Q: One lysine on the target pairs with a binder aspartate while also lying against a binder phenylalanine. It belongs to a Transposase IS200-like domain-containing protein from Bacteroidota, and the partner is a 93-residue minibinder.

Target: MEPGYYYHIYKDANGTENIFREDENYQFFPRQYARYLDEVVNTYAYCLIPNHFHLLVGVKEEEQLKSTFPKFGTLEKLISKQFANFFSSYTQSFNKVYDRRGSLFVKNFKRTPILDERQWQETFLYIHLNPVKHGFVKDHQDWKWSSWHAYQSLNRPLNLNRAYFNNFFDGWEHVRNIIEVKKEWLMNKNLE

Starting binder: DRERILDALDELFDLADEFFDGRDRSFDEVIAAIRAVADRHGVSDEDFEKTKDYVRDSVDGDEISLDDFENVLGGLSVIYEDGDDPSDYSFRR

Modelled complex:
């Protein structure tokens, strides 16, 4: 992952496990995320579901990272280290609470570069529709653990950067209209 | 010394891409690399053995990927930053 670039990040649980078993887990994940990643990335969208999560992030600029972490080797290794620390912190606490051993997450997390504005828009919408796609809810607004409601709230889980979406959408009403069309497409496909 | 161990872990993160060179490594190769860095930082034999046990408990099988290695280094970093000991995380019931 490189400074100043945007990524779609997701990571699955190992096997058939859930990363989130209780409401407290959904609250703890953002706290540990902030501890390790607030100085590394800007977070633009998220969705937390029982067995995986999705993030839309932008890695901070090289100058910001060098200012915060003056002793690192390369910026790519710094970013990798901070993600590793975050996943390990969550896993160790989870294992302690549930008397569990071993890795909680699959070996590799996915990090797809976002190369243009359309891909950024599509990723943003996909993340918020993820609970609908997986059948947890019929309406994305009923999913408590995504950034959808945080965009209309004073709370900012995962230190959500809500202003940047204006570079990609004509305000929230534009987002609201587009996502309804995409949701209808998903619901019609699921009836097949 | 906790600071020496954290400095060794930072070096291991810096070296990881070159060491793996796009290929998985055996457990023995990984442990040898950790030993070499631990020695350069003056990490005790006792702390090295605790690290070795943590790596063994954290990874299944003989082949270790770059991502597995970085996850293990992340776990060790969190443990030592919190003032804990990795032997407390090598649980036996």
């Amino acid at each position: 992952m490189e400074p100043g670039y945007y990524y779609h990040i997701y990571k699955d649980a190992n096997g058939t496990e859930n990363i989130f078993r209780e409401d407290e887990n959904y609250q703890f994940f953002p706290r540990q995320y902030a501890r390790y990643l607030d100085e590394v990335v800007n977070t633009y969208a998220y969705c937390l579901i029982p067995n995986h999560f999705h993030l839309l992030v932008g890695v901070k600029e090289e100058e910001q990272l060098k200012s915060t972490f003056p002793k690192f080797g390369t910026l790519e290794k710094l970013i990798s280290k901070q993600f590793a620390n975050f996943f390990s912190s969550y896993t160790q606490s989870f294992n302690k609470v549930y008397d569990r051993r071993g890795s909680l997450f699959v070996k590799n997390f996915k990090r797809t570069p976002i190369l243009d504005e359309r891909q950024w828009q599509e990723t943003f919408l996909y993340i918020h529709l993820n609970p609908v796609k997986h059948g947890f809810v019929k309406d994305h607004q009923d999913w408590k653990w995504s950034s959808w409601h945080a965009y209309q709230s004073l709370n900012r889980p995962l230190n959500l950067n809500r202003a940047y979406f204006n570079n990609f959408f004509d305000g929230w009403e534009h987002v609201r209209n587009i996502i309804e069309v995409k949701k209808e497409w998903l619901m019609n496909k699921n009836l097949e | 010394d906790r600071e020496r161990i954290l400095d060794a872990l930072d070096e291991l993160f810096d070296l990881a891409d070159e060491f793996f060179d796009g290929r998985d490594r055996s457990f023995d190769e990984v442990i040898a690399a950790i030993r070499a860095v631990a020695d350069r930082h003056g990490v005790s034999d006792e702390d090295f053995e605790k690290t070795k046990d943590y790596v063994r408990d954290s990874v299944d099988g003989d082949e270790i990927s770059l991502d597995d290695f970085e996850n293990v280094l992340g776990g060790l970093s969190v443990i030592y930053e919190d003032g804990d000991d990795p032997s407390d995380y090598s649980f036996r019931r």

How are swaps in the binder judged?

A: Each step is compared with the reference, the best design so far. Every structure here, and every gain, loss or tie, is computed rather than measured.

Q: Binder Phe13, in helix 1, rests against target Lys81 and Ala84. Does Phe13Asn favour or disfavour binding?

A: It is predicted to disfavour binding. No reliable pose emerges, perhaps because a small polar amide cannot replace the ring's nonpolar surface.

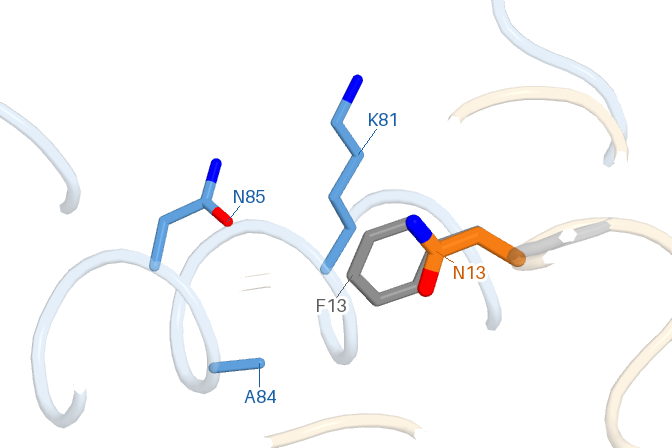
Phe13Asn overlaid on the reference pose, with the old side chain gray, the new one orange, and target Lys81, Ala84 and Asn85 blue. Here and below, any dashes link polar atoms that lie close in one sampled model; the description keeps to bonds found in a majority of the models.

Q: In binder helix 4, Glu70 hydrogen-bonds to target Ser80, Asn71's backbone to target Ser88, and Ile79 meets target Gln92. How would you classify Phe13Glu + Glu70Tyr + Asn71His + Ile79Ser?

A: Predicted binding is decreased. The binder's placement becomes uncertain, and no single swap can be blamed.

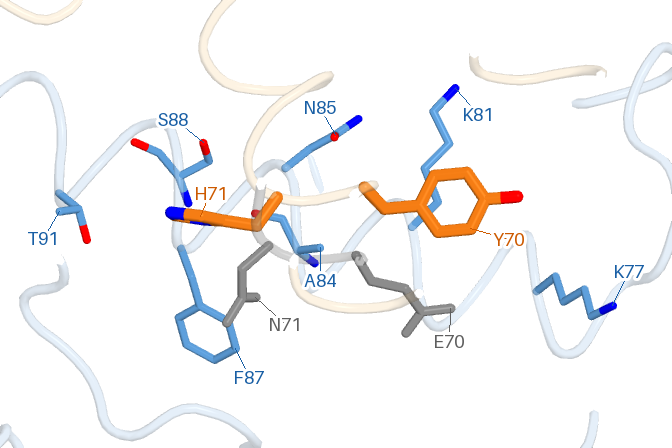
Asn71His and Glu70Tyr near target Lys77, Lys81, Ala84 and Ser88.

Q: Binder Ser77, in helix 4, grazes target Asn85. How does Ser77Asn rate for affinity?

A: Negative, the prediction says. There is no dependable pose to show why the larger amide fares worse in this design.

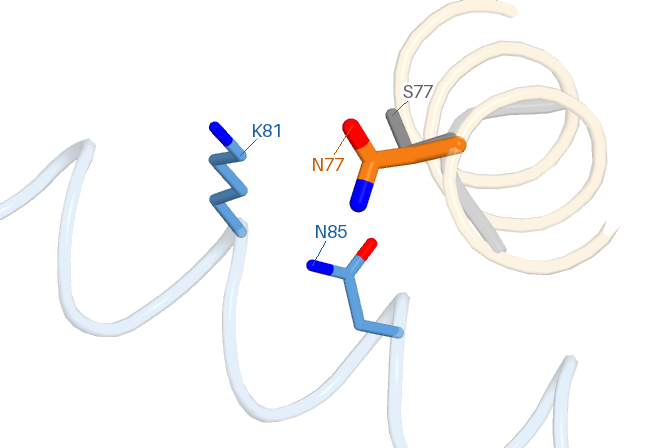
Ser77Asn beside target Lys81 and Asn85.

Q: Binder Gly74 skims target Ala84, Asn85 and Ser88, while binder Gly75's backbone bonds to target Ser88 and Gln92. Is binding better or worse with Phe13Glu + Gly74Leu + Gly75Thr + Ile79Asn?

A: Worse, as modelled, with no clear docking arrangement. Larger residues may crowd helix 4 against the target, though losing the ring could also explain it.

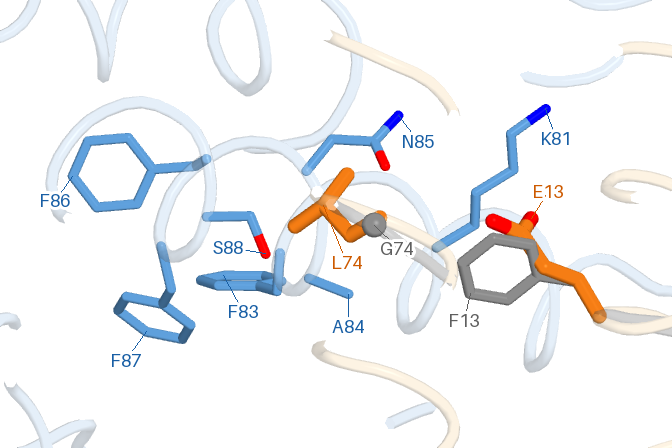
Phe13Glu and Gly74Leu overlaid on the reference pose, near target Lys81, Ala84, Asn85 and Ser88.

Q: In binder helix 1, Ala16 has no steady partner and Asp17 forms a salt bridge with target Lys77. Does Ala16Leu + Asp17Ser favour binding?

A: It disfavours predicted binding. The contacts are unresolved, but removing a negative charge beside a lysine is a plausible cost.

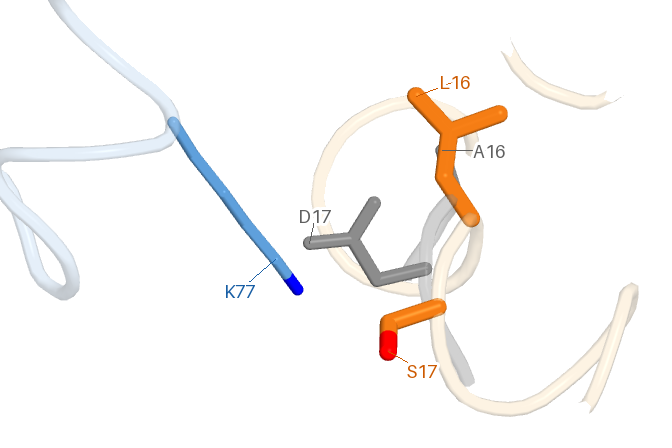
Ala16Leu and Asp17Ser with target Lys77.

Q: Is binding increased, decreased or unchanged when Asp17Trp alone replaces that bridging residue?

A: Decreased, by computation. No trustworthy pose results. Tryptophan, like serine, cannot form the salt bridge, which suggests the charge is useful.

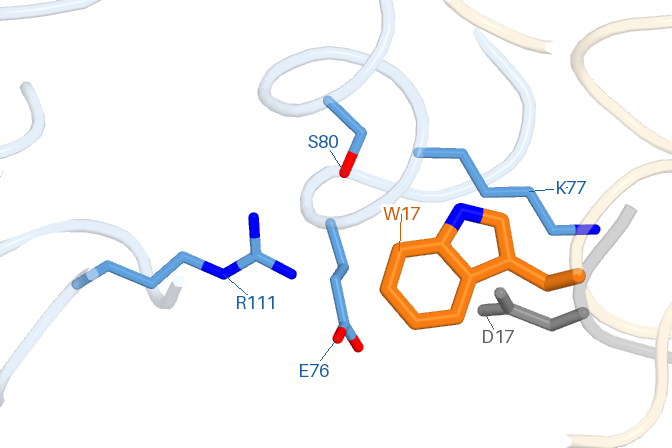
Asp17Trp near target Glu76, Lys77, Ser80 and Arg111.

Q: Asn71Gln + Gly75Tyr changes both binder residues whose backbones bond to target Ser88. Positive, negative or null?

A: Negative for expected affinity. The complex is poorly defined; a tyrosine may simply not fit where glycine allows a close approach.

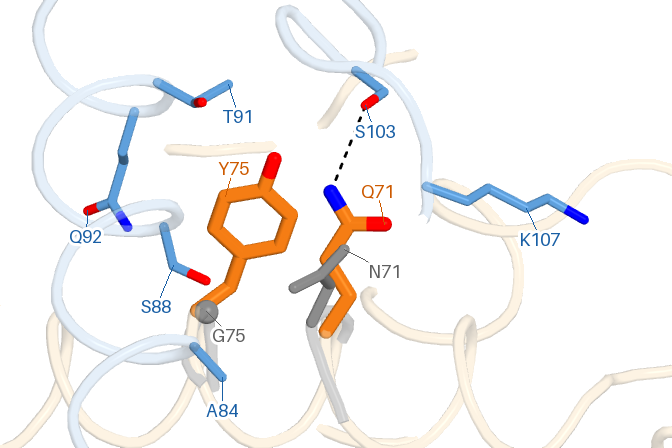
Asn71Gln and Gly75Tyr near target Ser88, Gln92, Ser103 and Lys107.

Q: Phe13Tyr keeps a ring at the position facing target Lys81 and Ala84. Better or worse?

A: Predicted binding is worse, and the binder finds no convincing position. The added hydroxyl may be costly to bury without a hydrogen-bond partner.

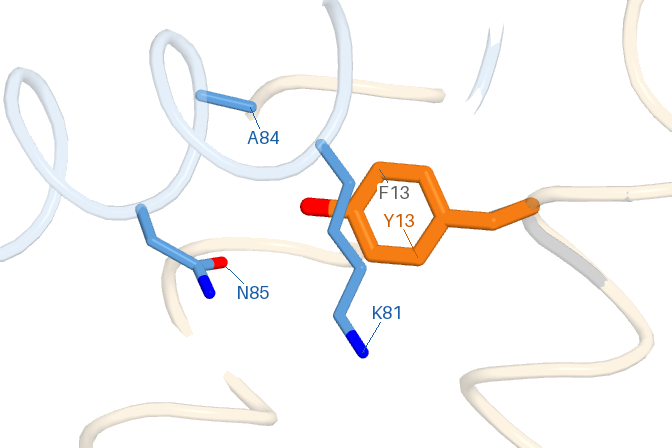
Phe13Tyr overlaid on the reference pose, with target Lys81, Ala84 and Asn85.

Q: Binder Val78, in helix 4, nestles against target Tyr36, Asn85 and Ser89, and binder loop residue Arg93 pairs with target Asp99. What does Val78Thr + Arg93Met do?

A: It is expected to disfavour binding, and the pose is uncertain. Threonine makes a packed position more polar and methionine removes a charge, so either could be responsible.

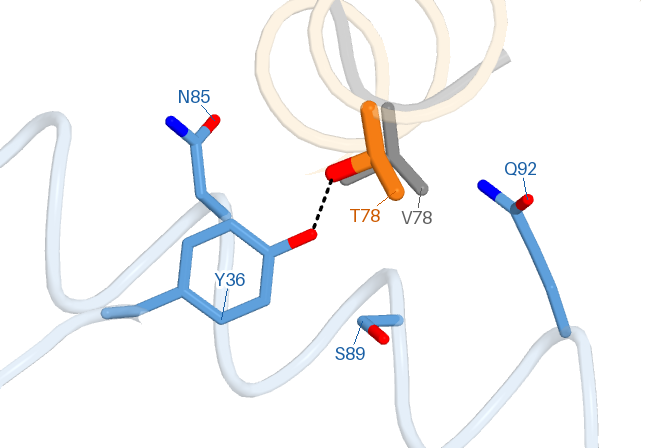
Val78Thr among target Tyr36, Asn85, Ser89 and Gln92.

Q: Phe13Trp + Gly74Ala alters the ring on target Lys81 and Ala84 and the glycine skimming target Ala84, Asn85 and Ser88. How would you classify it?

A: Predicted binding is greatly increased, and this becomes the reference. Trp13 keeps the old partners and adds target Phe72 and Ser80, while Ala74 settles against target Ala84 and Asn85. A broader ring and an extra methyl probably fill spare room, though their contributions cannot be separated.

Elsewhere, binder Asp10 meets target Phe72, binder Asp14 bonds to target Gly73's backbone, and binder Glu70 pairs with target Lys77. Binder Asn71 loses its bond to target Ser88, and binder Ile79 its packing against target Gln92.

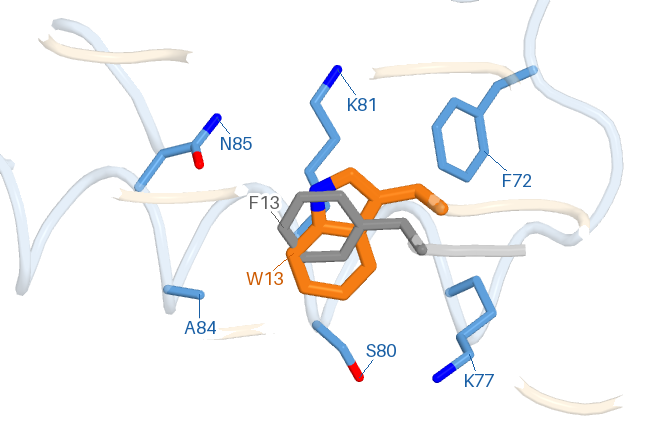
Phe13Trp with target Phe72, Ser80, Lys81 and Ala84.

Q: Binder loop residue Phe91 now lies against target Arg101. How does Phe91Tyr rate?

A: About null for predicted affinity, so Phe91 stays. Tyrosine makes the same contact, and its hydroxyl apparently adds little.

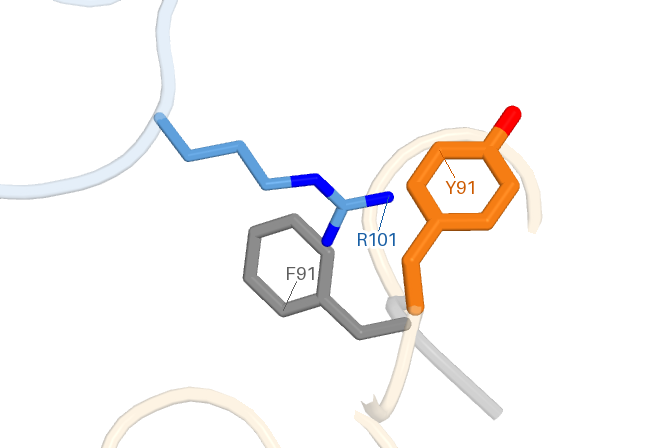
Phe91Tyr beside target Arg101.

Q: Binder Val78 now contacts target Asn85, Ser88, Ser89 and Gln92, and binder Glu81, a turn along, hydrogen-bonds to target Tyr36. Is Val78Ser + Glu81Val better or worse?

A: Far worse for modelled binding, with no credible pose. Serine offers less packing surface and valine cannot make that hydrogen bond, so both may hurt.

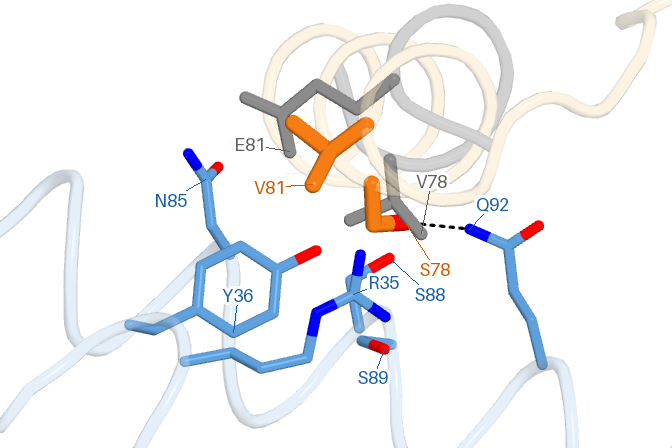
Val78Ser and Glu81Val near target Arg35, Tyr36, Asn85 and Ser89.

Q: Glu70Leu + Val78Phe changes that same valine and the glutamate paired with target Lys77. Does it favour binding?

A: It strongly disfavours binding in the prediction. The binder cannot be placed reliably. Leucine forfeits the salt bridge, and phenylalanine may be too large for the valine's space.

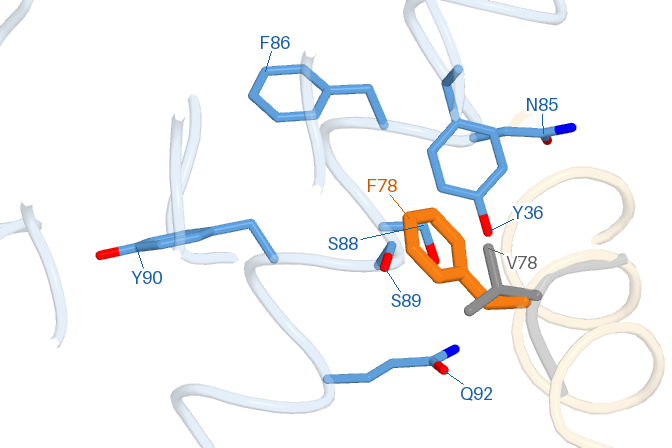
Val78Phe overlaid on the reference pose, among target Tyr36, Asn85, Ser88, Ser89 and Gln92.

Q: Binder Asp14 touches target Phe72 and bonds to target Gly73, binder Asn71 brushes target Lys107, and binder Ala38 (helix 2) and Ser90 (a loop) lack steady contacts. How would you classify Asp14Glu + Ala38Phe + Asn71Glu + Ser90Tyr?

A: Computed binding is increased, and all four swaps enter the reference. Glu14 lies along target Phe72, Gly73 and Thr74, bonding to the backbone of the latter two and to the threonine's side chain. Its extra reach plausibly helps, but this step does not isolate it. Glu71 only grazes target Ser103 and Lys107, and Phe38 and Tyr90 find no steady partner.

The pose shifts, bringing binder Asp67 against target Lys107. Binder Asp17 and Ala74 lose their packing with target Lys77 and Asn85 respectively, and binder Asp84 loses a salt bridge to target Lys96.

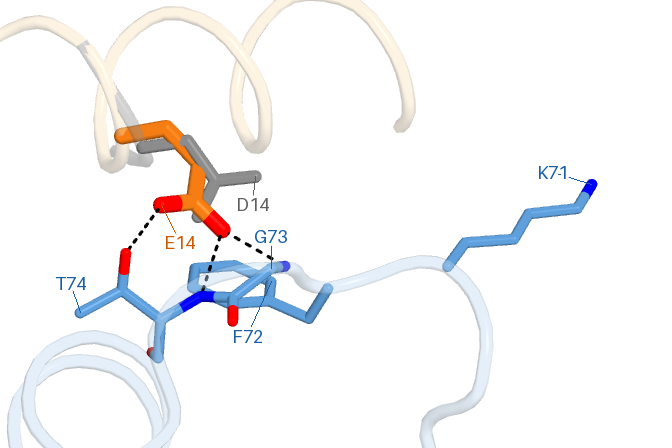
Asp14Glu beside target Lys71, Phe72, Gly73 and Thr74.

Q: Binder Trp13 sits against target Phe72, Ser80, Lys81 and Ala84. How does Trp13Tyr rate?

A: Strongly negative for predicted affinity. Tyrosine contacts only target Lys77 and Lys81, and binder Glu14 loses part of its hold on target Gly73 and Thr74. New contacts from binder Ala74 to target Asn85 and binder Asp85 to target Lys96 do not compensate. The larger ring may also help position its neighbour.

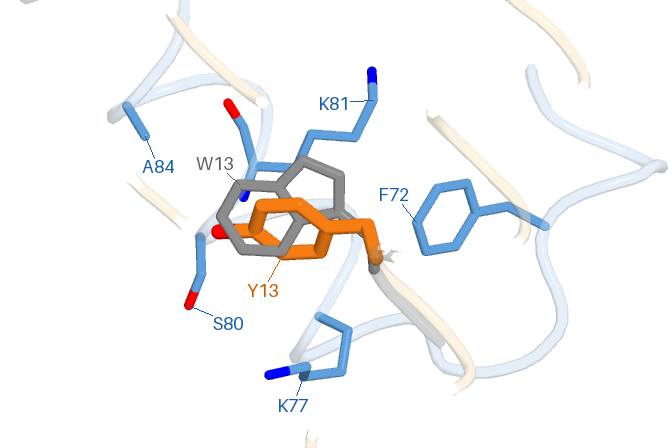
Trp13Tyr with target Phe72, Lys77, Ser80, Lys81 and Ala84.

Q: Trp13Phe + Glu14Asp + Tyr54Phe + Ser77Asn changes that tryptophan and its loop-binding neighbour, plus light contacts from binder Tyr54 (helix 3) to target Gln92 and binder Ser77 to target Asn85. Better or worse?

A: Binding is predicted to be far worse, and no firm pose emerges. Shrinking binder positions 13 and 14 is a likely cause, though four swaps leave that open.

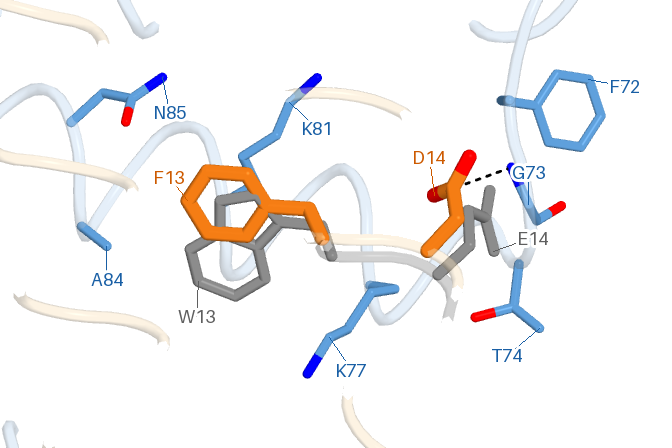
Trp13Phe and Glu14Asp near target Phe72, Gly73, Thr74 and Lys81.

Q: Binder Ser77 still only brushes target Asn85. Does Ser77Asn alone favour or disfavour binding in this reference?

A: It favours predicted binding and is carried forward. The longer Asn77 rests against target Asn85. As the pose shifts, binder Tyr89 meets target Gln92 and binder Phe91 bonds backbone to backbone with target Gly102, while binder Asp67 leaves target Lys107. The same swap hurts the starting design, so its value seems to depend on how the intervening swaps seat the binder.

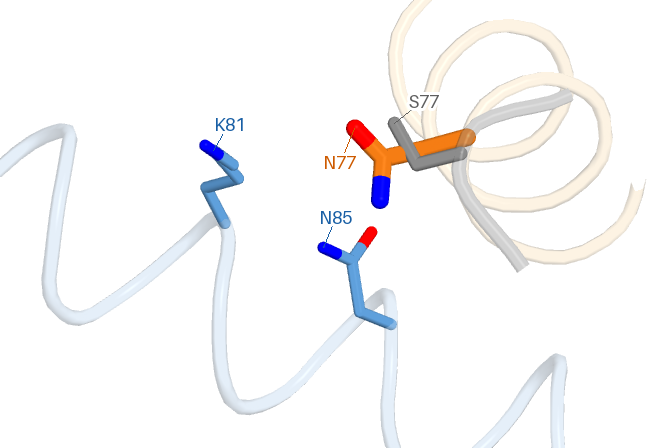
Ser77Asn with target Lys81 and Asn85.

Q: Binder Ile79 grazes target Gln92, and binder Phe91 has that backbone bond to target Gly102. How would you classify Ile79Thr + Phe91Thr?

A: Modelled binding is decreased. Thr79 still grazes target Gln92, but Thr91 loses the bond and only skims target Arg31. In the shifted pose, binder Tyr89 trades target Gln92 for target Phe28, binder Tyr90 meets target Val97, and binder Trp13 leaves target Ser80. The phenylalanine may help hold the binder's tail in place, though neither swap is isolated.

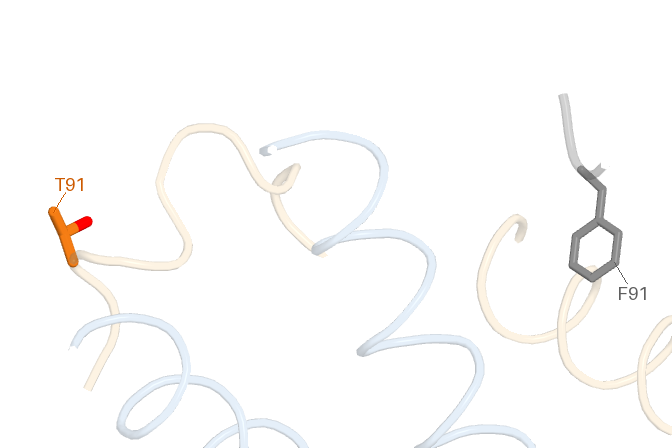
Phe91Thr with the old binder overlaid on the new pose, and no target residue near enough to draw.

Q: Which design comes out best overall?

A: The one carrying Phe13Trp + Asp14Glu + Ala38Phe + Asn71Glu + Gly74Ala + Ser77Asn + Ser90Tyr. It has a confidently modelled interface and is predicted to bind far better than the start.

Final binder: DRERILDALDELWELADEFFDGRDRSFDEVIAAIRAVFDRHGVSDEDFEKTKDYVRDSVDGDEISLDDFEEVLAGLNVIYEDGDDPSDYYFRR

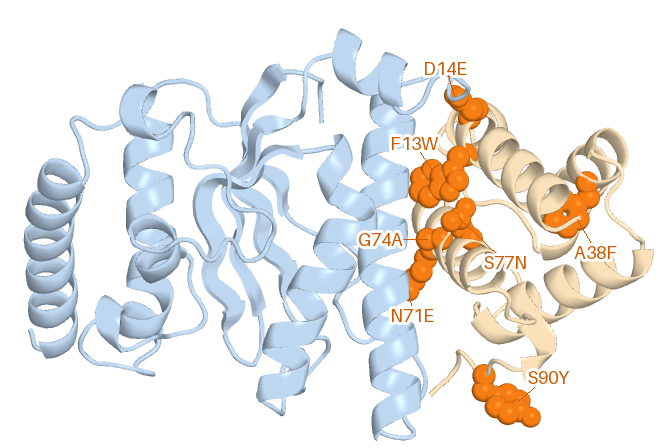
The final complex, with the target pale blue, the binder pale orange, and side chains that differ from the start as orange spheres.

Q: What does this target want from a binder?

A: In helix 1, the predictions favour tryptophan at binder position 13, against target Lys77, Ser80, Lys81 and Ala84. Beside it, the best design has glutamate at 14, long enough to hydrogen-bond with the target loop at Gly73 and Thr74.

In helix 4, they favour compact residues: binder Ala74 against target Ala84, binder Gly75 bonding through its backbone to target Gln92, and binder Val78 among target Asn85, Ser88, Ser89 and Gln92. Binder Asn77 helps in the improved design, though not in the starting one.

Around this core, binder acids match the target's positive charges: Asp10 with target Lys81, Asp17 and Glu70 with target Lys77, Asp68 with target Lys107, and Glu81 and Asp82 with target Arg35. In the binder's tail, phenylalanine and tyrosine fare about equally at 91.

The predictions argue against tyrosine or a small polar residue at binder position 13, and against losing the acid at 17. With less certainty, because those swaps come in groups, they also disfavour bulk at 74 or 75, a polar or large residue at 78, threonine at 91, and removing the acids at 70 or 81.